Designing a nanobody against a ribosomal subunit interface protein

The target is a ribosomal subunit interface protein from Bacteria candidate phyla, possibly a single domain of it.

Target sequence: MEKNITLKEVTITPTRRERIEKKIDKLEKFFDNIISVNVLLEKDNTRYIAEIRTHLGHKTITAKKQAYNLSAAIDNVYKKIKREISEYKTRIRKK

Starting nanobody binder, numbered sequentially along the chain: QVQLQESGGGLVQAGGSLRLSCTYSGQRFRPNYVGWFRQAPGKERETVATIEVDFGTTQYADAVKGRFTISRDNAKDTVYLEMNSLKPEDTAVYYCASAGWLSPGRRFTNWGQGTQVTVSS

Predicted structure:
Amino acid sequence: MEKNITLKEVTITPTRRERIEKKIDKLEKFFDNIISVNVLLEKDNTRYIAEIRTHLGHKTITAKKQAYNLSAAIDNVYKKIKREISEYKTRIRKK
Amino acid sequence: QVQLQESGGGLVQAGGSLRLSCTYSGQRFRPNYVGWFRQAPGKERETVATIEVDFGTTQYADAVKGRFTISRDNAKDTVYLEMNSLKPEDTAVYYCASAGWLSPGRRFTNWGQGTQVTVSS
């Protein structure tokens, strides 16, 4: 799994980045065949935007969430991307 | 997918200097680590220097410490290798490579095509 975090107008500590990295790494433990995960964290005035783009071979799944708190934006987007990958994997297994 | 393009190689006299550039144009997503690697004829590819793009943390091979400097300009999506006090043994093809965050057993997976550096006596 290829993976990265991009920061735009966001400053985080090395400790916080490590926690985010570990959270994203858990996607590999839940789902096989993830080719890449790209994370974008951005601040727009008072709001944080968190985006996760995943490549699953023939499918790309992207989730995006906003919040006034960076941790909330990350938690919300992580829950959304995990749910969407799970729903996709369930659909292709029923074929 | 990040594409890497090296430039700045060439022929230089021993004791001279060169600056290599590595430009990555992955649009929305940047690499987390960028490194310079080199391979001389008949030798294995070796790490020269690495930089963490967001924090600027660097590492150097012992053979180049004090002579080479890795740096980044995030506004230009570019990483540089400033090579000073060049020696004939620095002659090699120099590669830029990138990675996301590194875990145990993870390696640089995205490579440029390389640029020749030749240091004459």

All structures and binding outcomes here are computed rather than measured.

Would mutating the binder from N to S at position 32 likely compromise its hold on the target? Prediction: yes, likely, so the starting design remains the baseline. In CDR1, N32 rests against target N4 and hydrogen-bonds to the backbone of target I5. The variant has no reliable pose, perhaps because serine is too short to reach that strand.

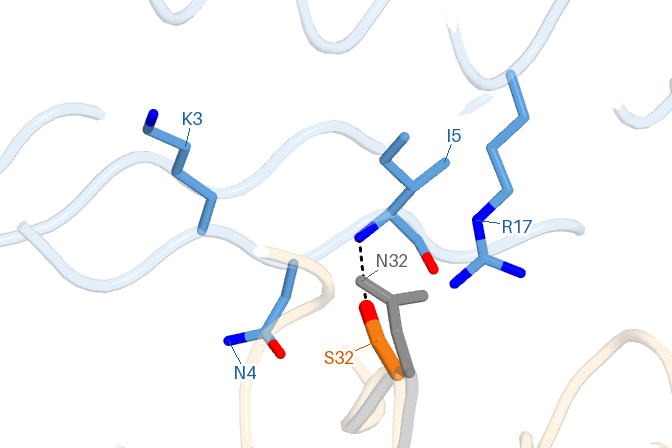
N to S at position 32 near target N4 and I5, with the old side chain gray, the new one orange and target residues blue. These views use one predicted model apiece and draw its polar contacts as dashes; the description keeps to bonds found in a majority of the models.

Is F to I at position 55 a help, a hindrance or neither? Prediction: a hindrance to binding, and the baseline stands. F55, in CDR2, lies against target T13, P14 and R17. With isoleucine the binder's placement is uncertain. A branched side chain may be a poor substitute for a flat ring against proline and arginine.

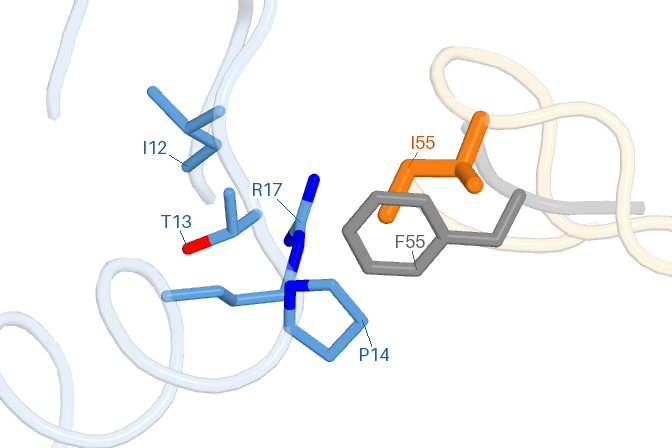
F to I at position 55, with target T13, P14 and R17.

Is W to F at position 101 likely to strengthen binding? Prediction: no, it probably weakens it, and the mutation is dropped. W101, in CDR3, bridges the target's strand residues K3, N4 and I5 and helix residues E21, I24 and D25, hydrogen-bonding to D25. Phenylalanine is smaller and lacks the ring NH, which may explain why no dependable pose emerges.

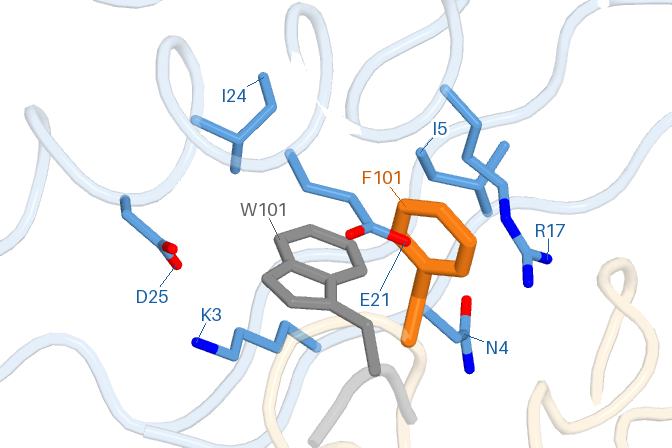
W to F at position 101, overlaid on the baseline pose near target I5, I24 and D25.

Would E to S at position 52 loosen the binder's hold? Prediction: yes, probably, so E52 stays. This CDR2 glutamate forms a salt bridge with target R17. Serine offers no charge to pair with the arginine, a plausible reason the variant cannot be placed with confidence.

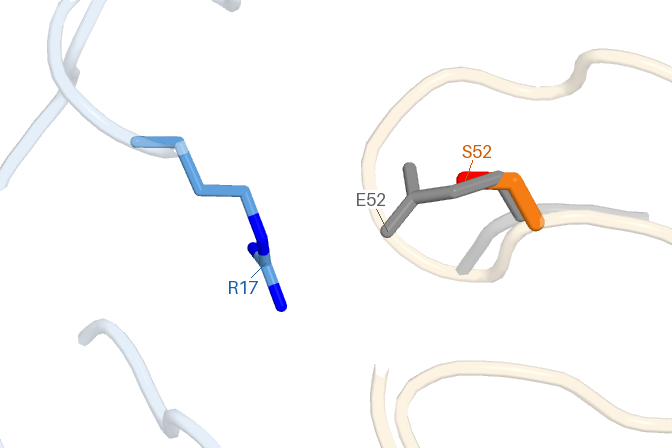
E to S at position 52, with target R17.

What is the verdict on R to P at position 106? Prediction: a hindrance, leaving the baseline unchanged. R106, in CDR3, has no lasting contact with the target, so contacts do not explain the variant's uncertain pose. Proline restricts the backbone and might reshape the loop carrying W101.

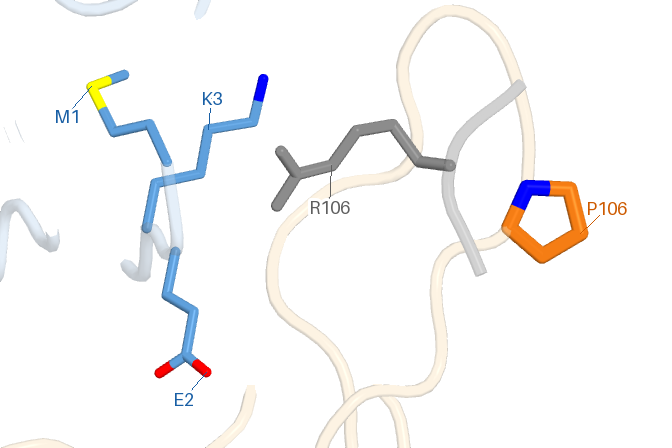
R to P at position 106, overlaid on the baseline pose with target M1, E2 and K3.

Are D to E at position 54 and G to R at position 100 together likely to strengthen binding? Prediction: no, they probably weaken it, and neither is kept. D54, in CDR2, touches target L7 and salt-bridges to R17, while G100, in CDR3, only grazes target K3 and N4. The variant yields no trustworthy pose. Either longer side chain could crowd the interface, but this step cannot separate them.

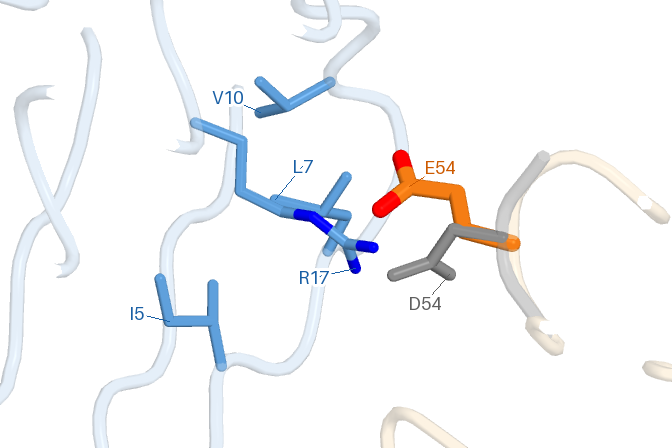
D to E at position 54, overlaid on the baseline pose near target L7 and R17.

Would F to Y at position 29 compromise the hold? Prediction: unlikely; it would probably tighten, and Y29 enters the baseline. In CDR1, F29 sits against target N38, V39 and R53. Tyrosine keeps N38 and R53, trades V39 for L40, and hydrogen-bonds to E51 and R53. Its hydroxyl appears to suit the charged side chains on these strands.

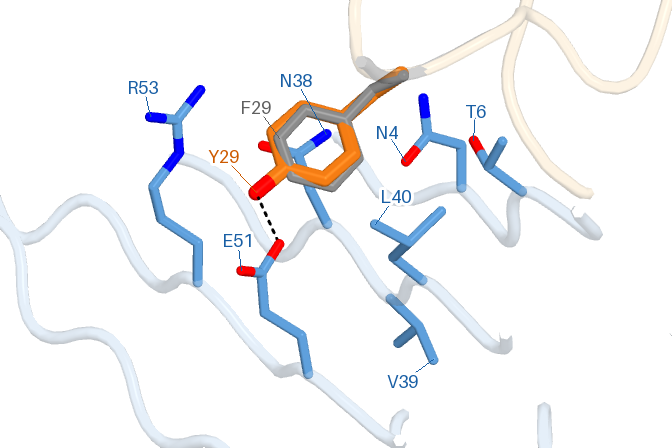
F to Y at position 29, with target N38, L40, E51 and R53.

Do D to L at position 54 and L to R at position 102 help or hinder? Prediction: together they hinder binding greatly, so the baseline stands. D54 salt-bridges to target R17, whereas L102, in CDR3, makes no consistent contact. The variant has no convincing pose. Removing an acid beside R17 may matter here, though neither mutation can be blamed alone.

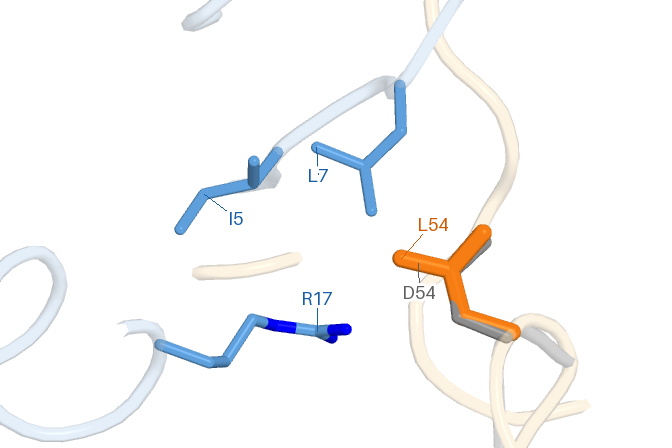
D to L at position 54, overlaid on the baseline pose with target I5, L7 and R17.

Is R to K at position 30 likely to strengthen binding? Prediction: yes, likely, and K30 joins the baseline. R30, in CDR1, leans on target T6 and makes backbone hydrogen bonds to N4 and T6. Lysine retains only the T6 interactions. Meanwhile binder R28 no longer sits close to target K8, so the gain may reflect less repulsion between positive charges.

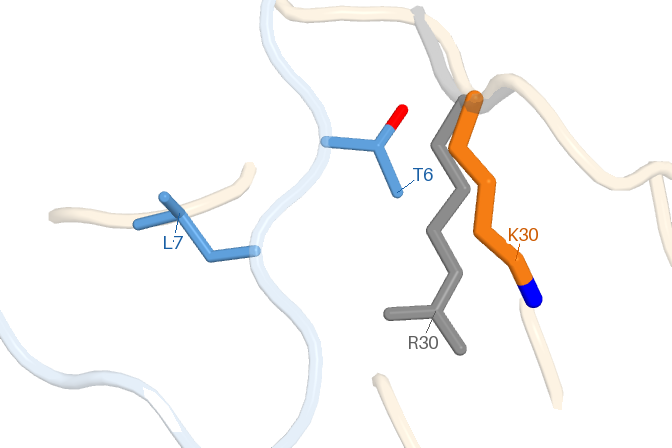
R to K at position 30, with target T6 and L7.

Would Y to F at position 29 with L to R at position 102 compromise the hold? Prediction: yes, likely, and both are set aside. F29 loses the hydrogen bond to target E51 and contacts V39 instead of L40. R102 just brushes target K3, where leucine had no stable contact, and binder W101 stops packing against target D25. The missing hydroxyl is a suspect, but the pairing leaves that open.

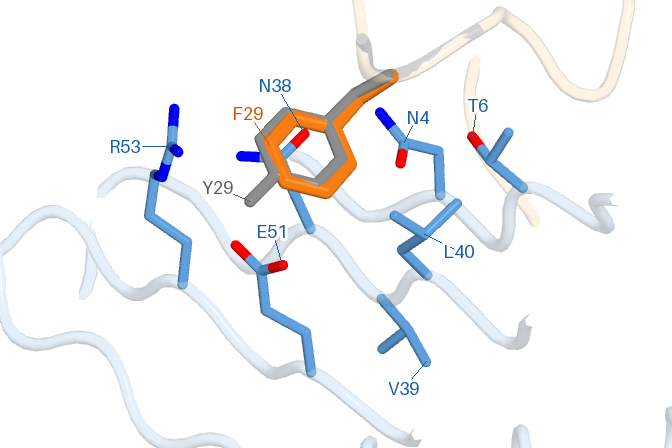
Y to F at position 29, with target N38, V39, L40 and E51.

What about Y to F at position 29 alone: help, hindrance or neither? Prediction: a hindrance, so Y29 stays. The ring still meets target N38 and R53 but loses L40 and the hydrogen bond to E51. Binder R28 also ends up near the like-charged target R53. This isolates the value of tyrosine's hydroxyl.

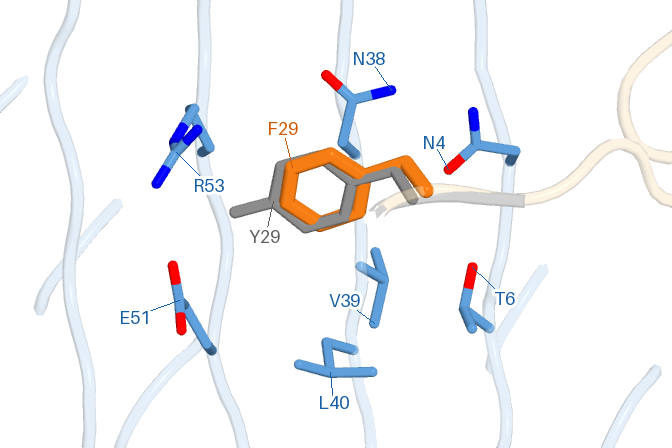
Y to F at position 29, with target N38, L40, E51 and R53.

Is F to L at position 55 likely to strengthen binding? Prediction: no, it probably weakens it sharply, and F55 stays. Leucine maintains none of the ring's contacts with target T13, P14 and R17, and binder E52 loses its salt bridge to R17. Taken with isoleucine's result, this suggests that greasiness is not enough and the ring helps position CDR2.

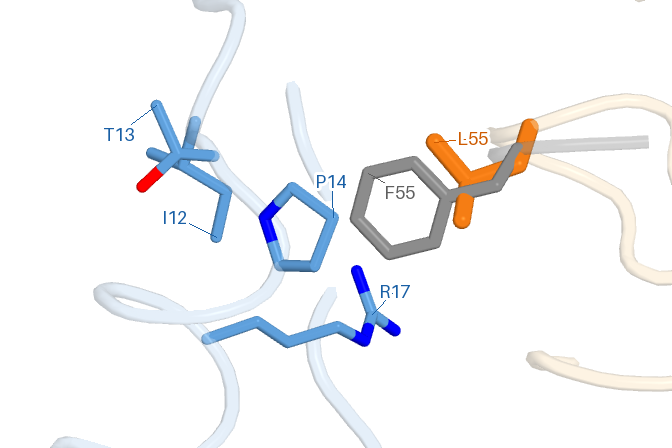
F to L at position 55, with target T13, P14 and R17.

Would E to D at position 52 with D to L at position 54 compromise the hold? Prediction: unlikely; it would probably tighten, and both enter the baseline. D52 preserves the salt bridge to target R17, though not glutamate's packing against it. L54 exchanges its predecessor's salt bridge for packing against target L7 and R17, while binder W101 loses packing on target D25. An acid beside a nonpolar neighbor may suit arginine's charged tip and hydrocarbon stem. L54 fared badly earlier alongside E52, R30 and R102, so its context seems to matter.

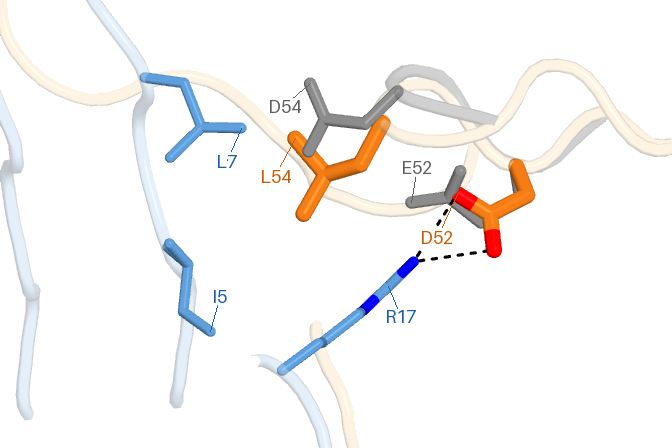
E to D at position 52 and D to L at position 54, with target I5, L7 and R17.

What is the verdict on L to R at position 102 by itself? Prediction: a help to binding, and R102 is carried forward. Both side chains only skim target K3, and binder F55 loses touch with target T13, so the contacts do not explain the gain. The earlier losing pairs evidently did not show what R102 could do in this baseline.

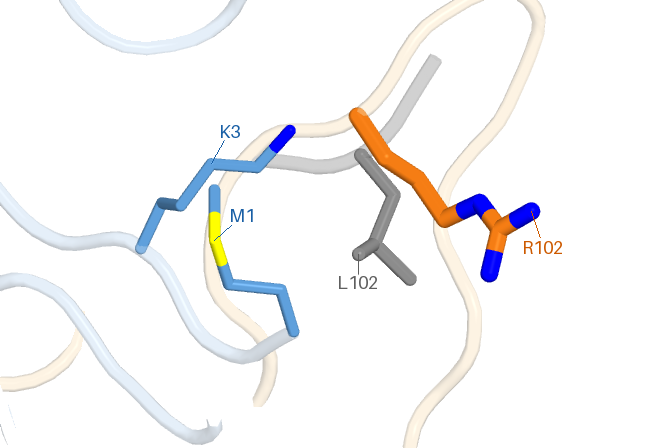
L to R at position 102, with target M1 and K3.

Is Y to H at position 29 likely to strengthen binding? Prediction: no, it probably weakens it greatly, and the baseline holds. Histidine retains target N38 and R53 but gives up L40 and the hydrogen bond to E51. Although it can form hydrogen bonds, it probably lacks tyrosine's reach.

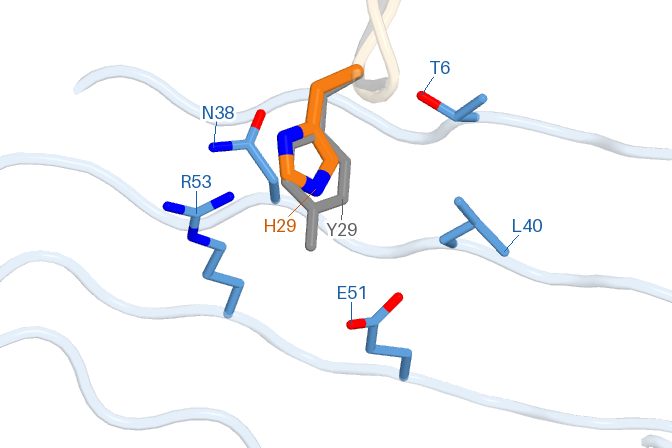
Y to H at position 29, with target N38, L40, E51 and R53.

Would Y to F at position 29 with L to D at position 54 compromise the hold? Prediction: yes, severely, and neither is kept. F29 keeps tyrosine's packing and adds target V39, but loses the hydrogen bond to E51. D54 salt-bridges to target R17 in place of leucine's packing on I5, L7 and R17. Binder F55 regains target T13, while binder N32 loses a backbone hydrogen bond to target N4. Both mutations may contribute to the decline.

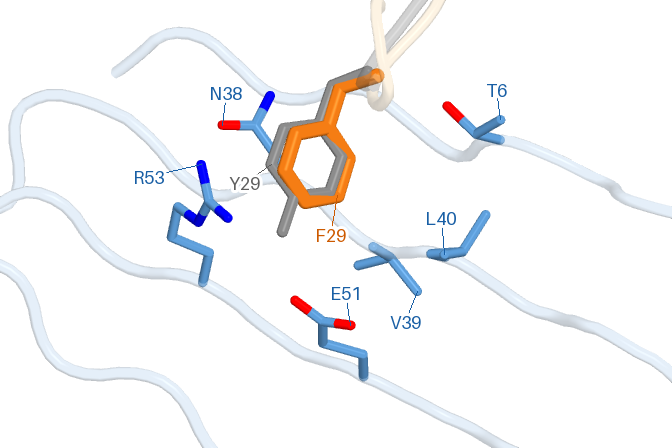
Y to F at position 29, with target V39, L40, E51 and R53.

The best design overall carries Y29, K30, D52, L54 and R102. It is predicted to bind far better than the start, with a confidently modelled interface.

Final sequence: QVQLQESGGGLVQAGGSLRLSCTYSGQRYKPNYVGWFRQAPGKERETVATIDVLFGTTQYADAVKGRFTISRDNAKDTVYLEMNSLKPEDTAVYYCASAGWRSPGRRFTNWGQGTQVTVSS

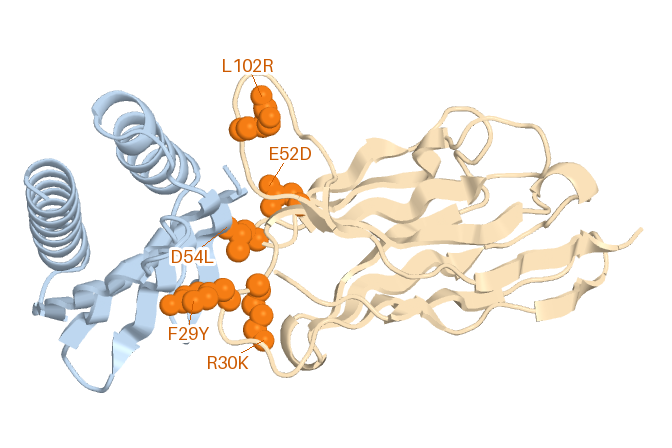
The final complex, with the target pale blue, the binder pale orange and side chains that differ from the start as orange spheres.

For this target, the predictions favor tryptophan at binder position 101, spanning strand and helix and hydrogen-bonding to target D25, and tyrosine at 29, reaching target E51. Along the target strand from N4 to T6, they favor asparagine at 32 and lysine at 30. Around target R17, they favor an aromatic ring at 55 and aspartate at 52 paired with leucine at 54, which also covers target I5 and L7. Binder Y33 hydrogen-bonds to R17 and binder R28 salt-bridges to target E51, though neither was varied. Arginine is preferred at 102 in the final setting, for unclear reasons.

The predictions argue against smaller side chains at 29, 32 and 101, aliphatic replacements at 55, removing the charge at 52, and proline at 106. They also caution against discarding a mutation because it lost as part of a pair.